# Shaping a minibinder against ribonuclease H

The binder covers a broad surface of ribonuclease H from Bacillota, running from an exposed strand edge across a loop to a largely hydrophobic patch of helices. All structures here are modeled, so every effect on binding is a prediction, not a measurement.

Target: MNRNLNVLEIHTDGACSGNQNDENVGGWGAILKYNSNEKELFGGEVNTTNNRMELMALLRAFQAINKPGQNIVVFSDSAYLVRCFNEKWYEKWLQNGWKNTAKKPVENKDLWEQLLPFLAVHTIEFNKVKGHVNLNSKSTNFEKHFEKFIAANGTKFSYEDFIHATEMNNRADALANKGIDLARSGM

Starting binder, the first working design: EEYIEKVPGGTYVRYRDKDKTEEEKEEEELIFDPNRSPEEAQAAILATVRERGGSPLPLLLLAQ

Modelled complex:
Amino acid sequence: MNRNLNVLEIHTDGACSGNQNDENVGGWGAILKYNSNEKELFGGEVNTTNNRMELMALLRAFQAINKPGQNIVVFSDSAYLVRCFNEKWYEKWLQNGWKNTAKKPVENKDLWEQLLPFLAVHTIEFNKVKGHVNLNSKSTNFEKHFEKFIAANGTKFSYEDFIHATEMNNRADALANKGIDLARSGM
Amino acid sequence: EEYIEKVPGGTYVRYRDKDKTEEEKEEEELIFDPNRSPEEAQAAILATVRERGGSPLPLLLLAQ
């Protein structure tokens, strides 16, 4: 699937280091791949959350796309991100003034508001990938991971597609960690 | 060899040592523009939404 010409792949990951005194450092990473071209993006933030970094990765990736009308395939290990888009949680938020089930403001509304316009100008598919899979370990149960990948995303993906998406997510994770390192050094 | 460039929006672009043809460079510039600020990117996407018209989701977003 992701080897098709003229499809824009986006692979994202967000991370936070441990929080000890309400100070934490987060990072995000994104890889955009179109035909033979790749762009690797990353950044970091202090006093943030893992979910916010997952959304930031996607937002900055979308903002780096120069042309509308792209066919985009997104891979993320964030159930929060993937489920919101696939289950359309944002539709309820738009109708109820951005309130969650506890009637409190939805977290990360500012990022969600910036993300939603991209859905109107591109054709975007969101797929779940398992993060932190050690592809070099004999103990890794690849068949089980592939089965879960297909169950979440559909049988259109081959085993090779699963391996590719997993490798790319590991790369995006490494970029997110670089973002953490930069935020720590620049603090 | 790795090269990192800081661009607007608290974003860094990582480049690798890779020779690209002029065609590859041109394609990259047509598809990607990571040097555009987040504010410019958002203004561009909202302008595109307005130009297309008709979709209730983008109109709801613009009314926010």

Changed residues always belong to the binder, and the partners they contact belong to the target.

## R14K + P38Q + P58A

R14 forms backbone hydrogen bonding and a salt bridge with target E40, P38 touches R60, and P58 touches A120. The candidate is predicted to be neutral and is set aside. K14 keeps the backbone pairing without the salt bridge, Q38 hydrogen-bonds to R60, and A58 only grazes A120. Gains and losses may cancel.

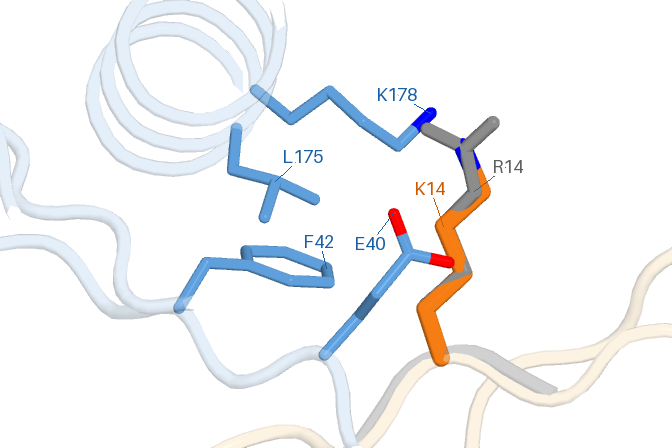
R14K near target E40 and K178, with the old side chain gray, the new one orange and target residues blue. Dashes in these pictures mark polar contacts in a single prediction; the text goes by what most predictions agree on, which may be fewer bonds.

## A41V + T48E + P58W

A41 touches target Q63, T48 lies against P68 and V121, and P58 meets A120. Computed binding goes up, and this becomes the working design. V41 additionally reaches F118 and W58 reaches L119, while E48 keeps threonine's partners. Fuller coverage of the hydrophobic patch plausibly helps, though no change is isolated.

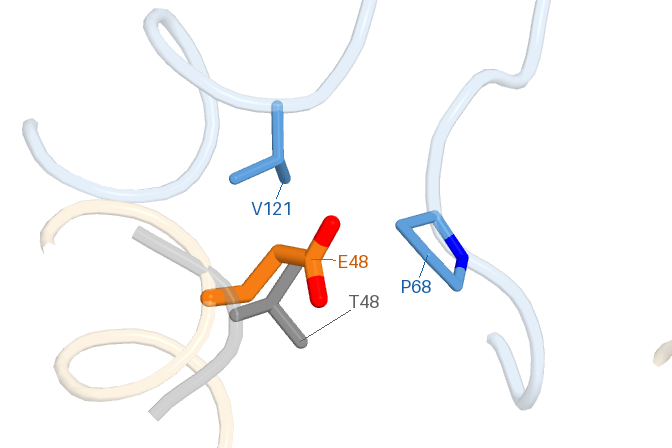
T48E beside target P68 and V121.

## E27D + F32V + P38I + L61F

E27 hydrogen-bonds to target N35 and N37, F32 nestles among L8, L32 and Y34, P38 touches R60, and L61 meets L94, L116 and P117. Predicted affinity is about the same, so the working design stays. D27 loses its hydrogen bonds and V32 loses L8, perhaps offset by V32 reaching A64, I38 reaching Q63 and F61 reaching E113.

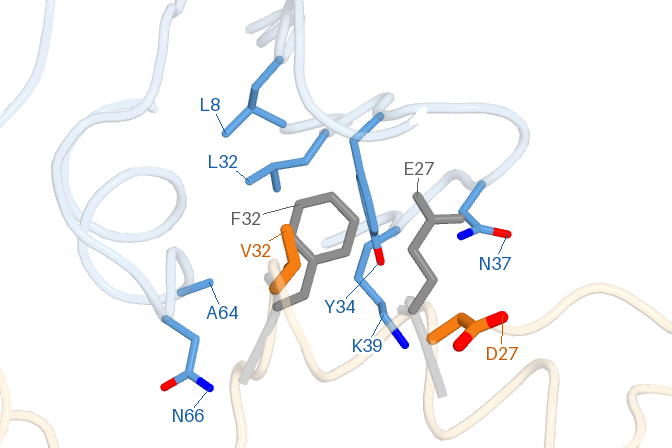
F32V and E27D near target L8, L32, Y34 and N37.

## Y15V + P34F + Q42Y + L61I

Y15 and P34 graze target K39, Q42 hydrogen-bonds to Q63 and Q114, and L61 meets L94, L116 and P117. The predicted effect is neutral, and nothing is kept. F34 settles against K39, L41 and A64, possibly compensating as Y42 loses the hydrogen bonds and I61 loses L94.

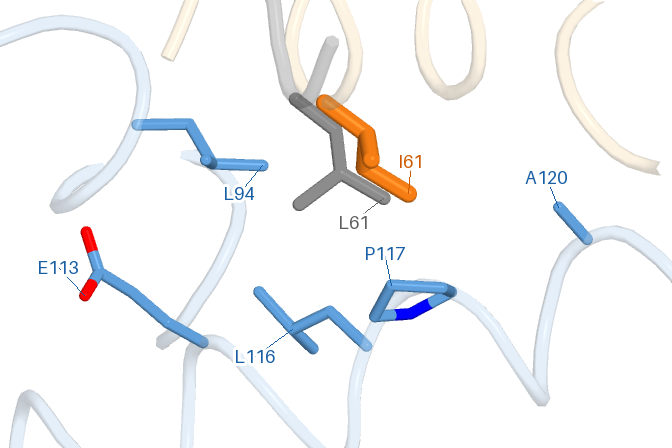
L61I near target L94, L116 and P117.

## R16P + E29R + D33A + L60E

R16 forms a salt bridge with target E40, the E29 and D33 backbones hydrogen-bond to N66 and A64 respectively, and L60 touches L94 and Q95. Computed binding holds level, leaving the working design unchanged. P16 and E60 lose steady contact, suggesting peripheral roles. R29 and A33 keep their bonds, which use main-chain atoms.

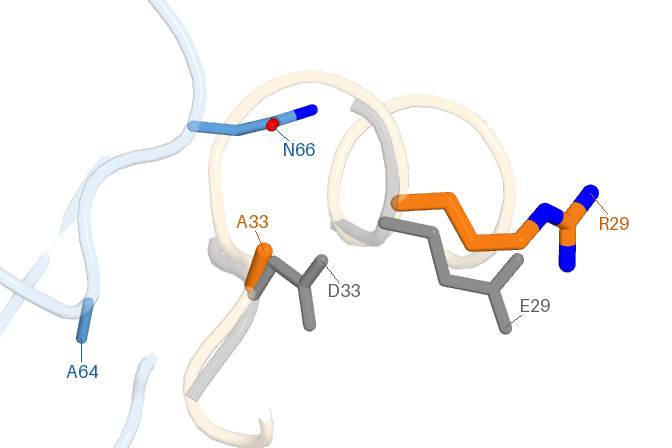
D33A and E29R beside target A64 and N66.

## R14P + R16K + I31L

Both arginines form salt bridges with target E40, and the R14 and I31 backbones pair with E40 and N66 respectively. The candidate is predicted to be strongly deleterious and is dropped. All these bonds disappear, although L31 touches L8, Y34 and K39. Proline lacks an amide hydrogen, so disrupted strand pairing at position 14 is a likely contributor.

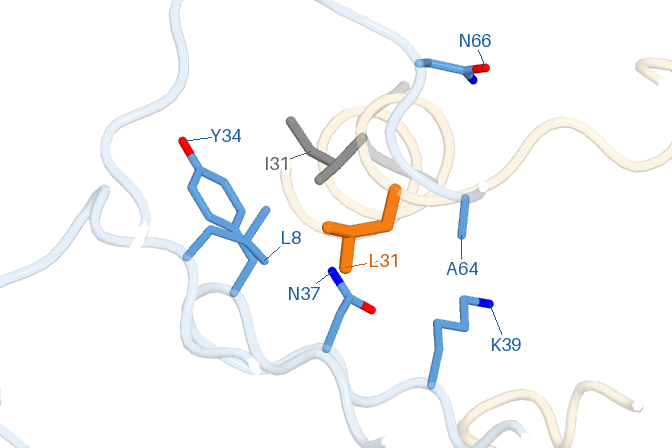
I31L near target L8, Y34, K39 and N66.

## G9W + P38E + R52Y

The G9 backbone hydrogen-bonds to target R60, P38 touches R60, and R52 bonds to the V121 backbone. Predicted affinity is much lower, and the working design stands. W9 rests against R60 and Q63 without the bond, E38 leaves R60, and Y52 merely brushes A120. Bulk may distort the glycine's loop, but the losses cannot be separated.

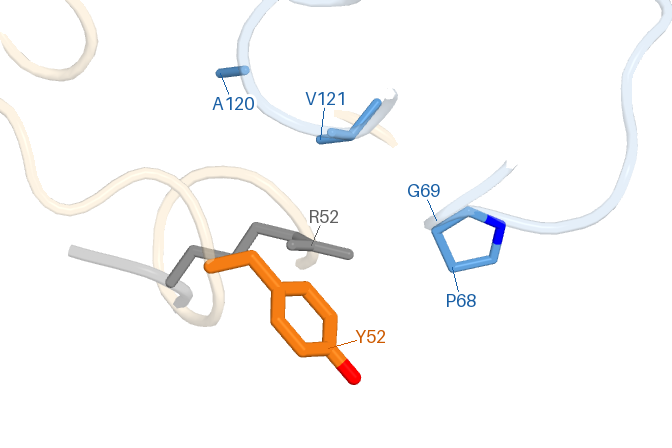
R52Y near target A120 and V121.

## Y12G + D33E + Q42M + W58Y

Y12 covers target F42 and L182, D33 pairs with A64, Q42 bonds to Q63 and Q114, and W58 covers L119 and A120. Computed binding goes down sharply, so the changes are discarded. G12 and E33 retain backbone pairing, M42 trades hydrogen bonds for contact with F118, and Y58 disengages. Lost aromatic packing at position 12, and perhaps 58, probably contributes.

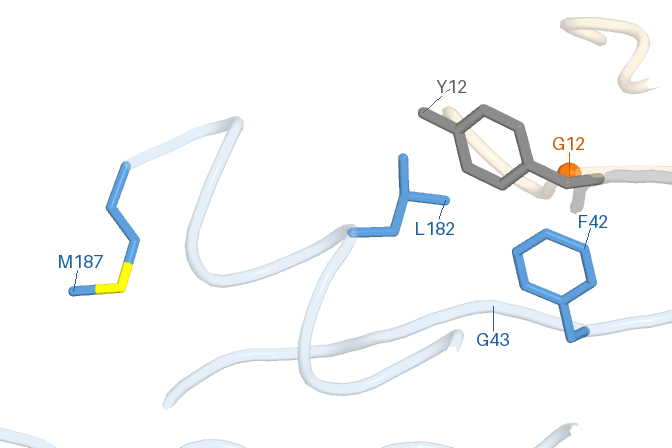
Y12G beside target F42 and L182.

## R14E + I31V + I45A + E48N

R14 pairs with target E40, I31 meets Y34 and N66, I45 covers P117, F118 and V121, and E48 touches P68 and V121. The predicted effect is strongly negative, and nothing carries forward. E14 abandons E40 for a salt bridge with K39, and the strand pairing shifts, plausibly through repulsion between the glutamates. V31 keeps its partners, while A45 retains only F118 and N48 only V121.

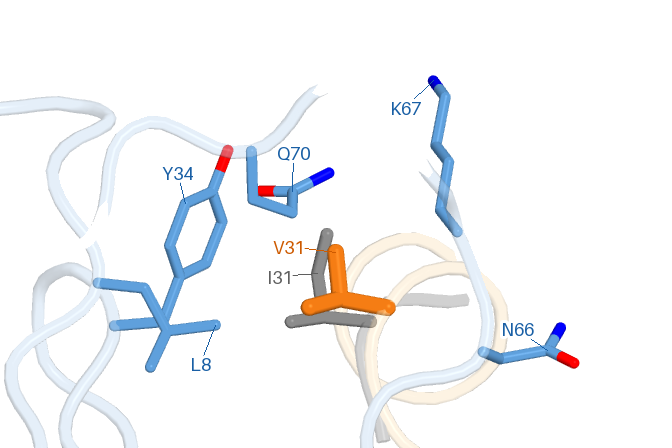
I31V near target Y34 and N66.

## I4Y + E27H + F32W + R52M

I4 touches target F42, E27 bonds to N35 and N37, F32 sits among L8, L32 and Y34, and R52 bonds to V121. Predicted affinity is lower, and the candidate is dropped. Y4 and W32 keep similar contacts, while H27 and M52 touch the target without hydrogen bonds. Those lost bonds may matter, but the contacts give no clear cause.

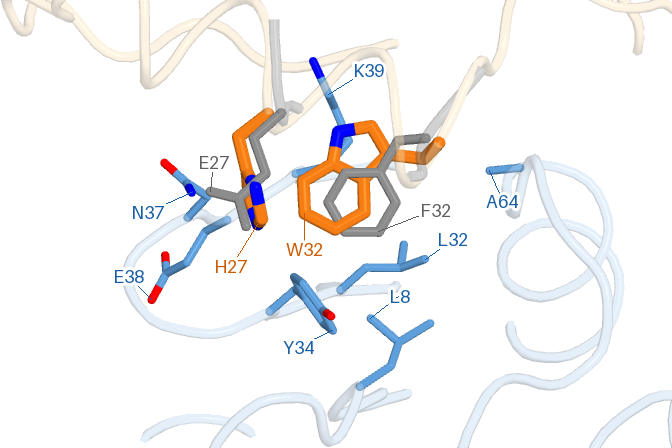
F32W and E27H near target L8, L32, Y34 and N37.

## T11V + L30E + P34L + A44E

T11 touches target W28 and L41 and hydrogen-bonds to R60. The L30 backbone bonds to N66, P34 grazes K39, L41 and A64, and A44 has no steady partner. The candidate is predicted to be beneficial and becomes the working design. V11 lies against W28, L41 and R60, and L34 fully engages the residues proline grazed. E30 keeps the backbone bond and E44 remains free. Better nonpolar packing around L41 is a plausible shared explanation.

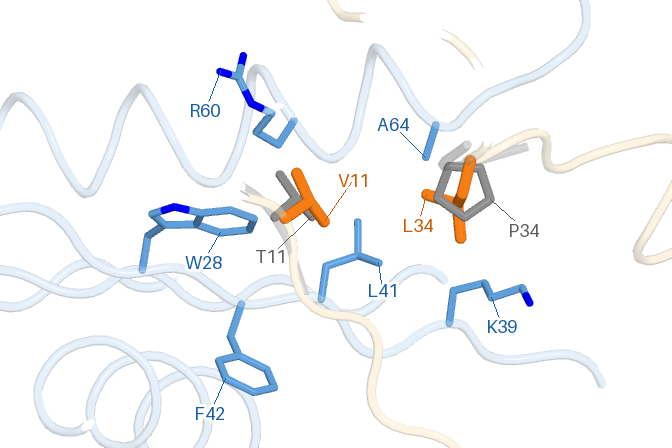
T11V and P34L near target W28, K39, L41, R60 and A64.

## I4M + V13F + I31M

I4 touches target F42, V13 touches L41, and I31 meets Y34, Q70 and N66. Computed binding goes down, so the working design stays. Both methionines preserve their contacts, but F13 only skims L41. Its ring may fit poorly where compact, strand-favoring valine sits.

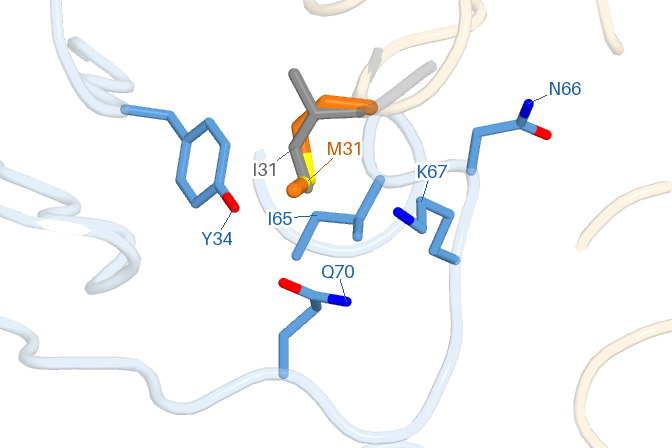
I31M near target Y34, N66 and Q70.

## R36H + Q42S + I45E

R36 hydrogen-bonds to the backbones of target Q63 and I65, Q42 bonds to Q63 and Q114, and I45 covers P117, F118 and V121. Predicted affinity is far lower, and the changes are discarded. H36 hardly reaches Q63, and neither S42 nor E45 holds steady contact. A charge facing the hydrophobic patch, together with lost hydrogen bonds, probably unseats this helix.

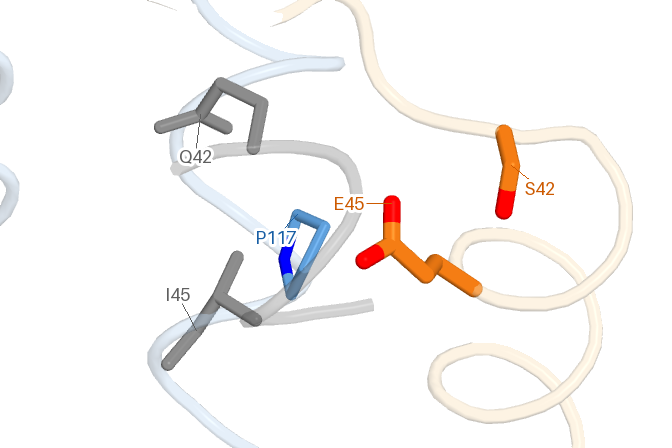
I45E and Q42S near target P117, with the old binder superimposed on the new pose.

## G9Y + P38E + L61F

G9 and P38 both engage target R60, while L61 meets L94, L116 and P117. The predicted effect is negative, and nothing is kept. E38 gains a salt bridge with R60 and F61 keeps leucine's partners, but Y9 loses the backbone bond. As with G9W + P38E + R52Y, an aromatic at 9 or glutamate at 38 could be responsible.

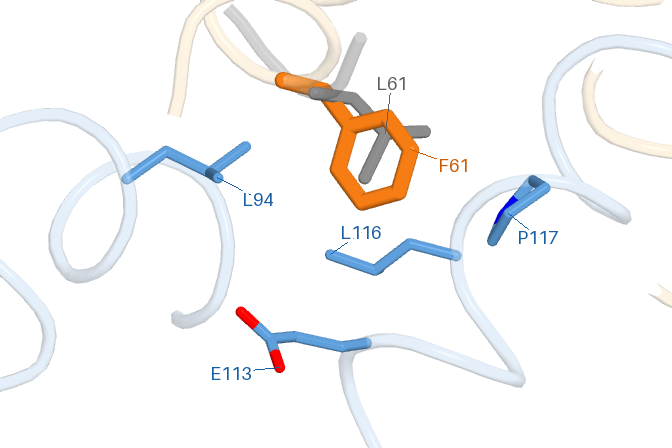
L61F near target L94, L116 and P117.

## Y15V + E24Q + I45A

Y15 grazes target K39, E24 bonds to S36 and N37, and I45 covers P117, F118 and V121. Computed binding is essentially unchanged, and the working design stands. V15 has no steady partner, Q24 keeps the bonds, and A45 retains only F118. This tolerance suggests that I45A is not the main problem in the candidate containing R14E.

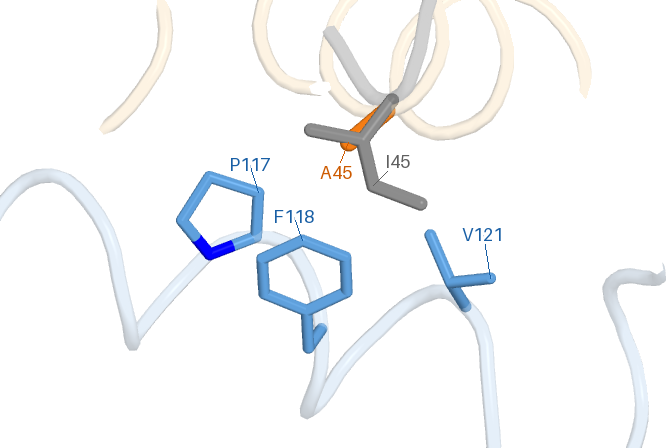
I45A beside target P117, F118 and V121.

## F32L + I45F + L57V + L61Y

F32 touches target L8, L32 and K39, I45 covers P117, F118 and V121, and L57 and L61 flank L94. The candidate is predicted to be deleterious and is dropped. Binder L32 shifts toward Y34 and A64, F45 trades P117 for K67 and P68, and V57 and Y61 disengage. Loosening of the binder's third helix may explain the decline.

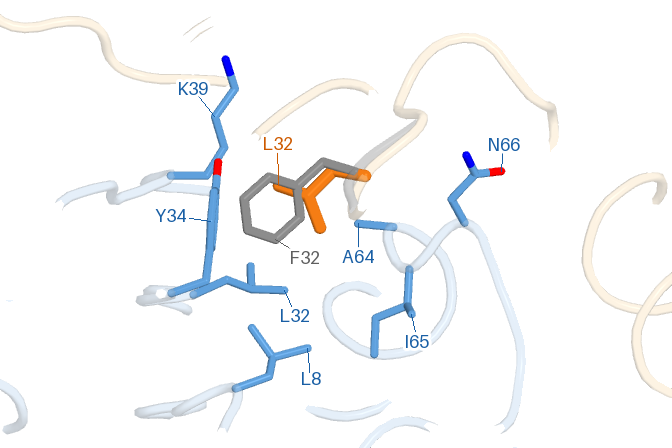
F32L near target L8, L32, Y34, K39 and A64.

## The final design

The best design, with higher predicted affinity than the start and a confidently modeled interface, carries T11V + L30E + P34L + A41V + A44E + T48E + P58W.

Final binder: EEYIEKVPGGVYVRYRDKDKTEEEKEEEEEIFDLNRSPEEVQAEILAEVRERGGSPLWLLLLAQ

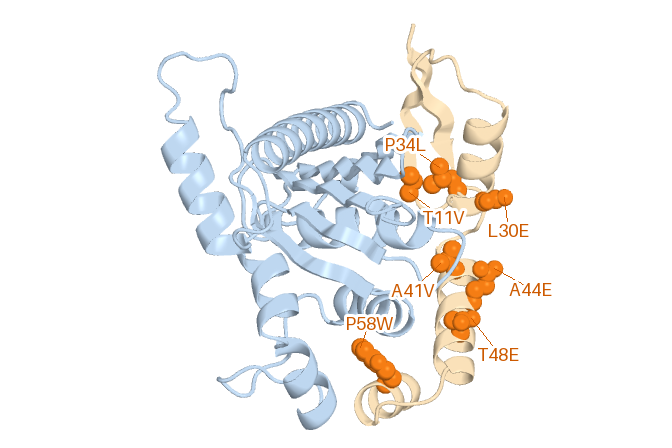
The final complex, with the target pale blue, the binder pale orange and side chains differing from the start as orange spheres.

## What this target wants

The predictions favor a binder strand whose positions 12 and 14 pair with target F42 and E40, with tyrosine at 12 and arginine or lysine at 14. They also favor aliphatic side chains at binder positions 11, 13 and 34 around target L41, and backbone bonds from 31 and 33 to target N66 and A64.

Over the helical patch, they favor nonpolar residues at binder positions 41, 45, 57, 58 and 61, including tryptophan at 58. Position 45 tolerates alanine.

Candidates with lower predicted affinity suggest avoiding proline or glutamate at 14, glycine at 12, aromatics at 9 or 13, and glutamate at 38 or 45. Because the changes come in groups, each preference remains an inference.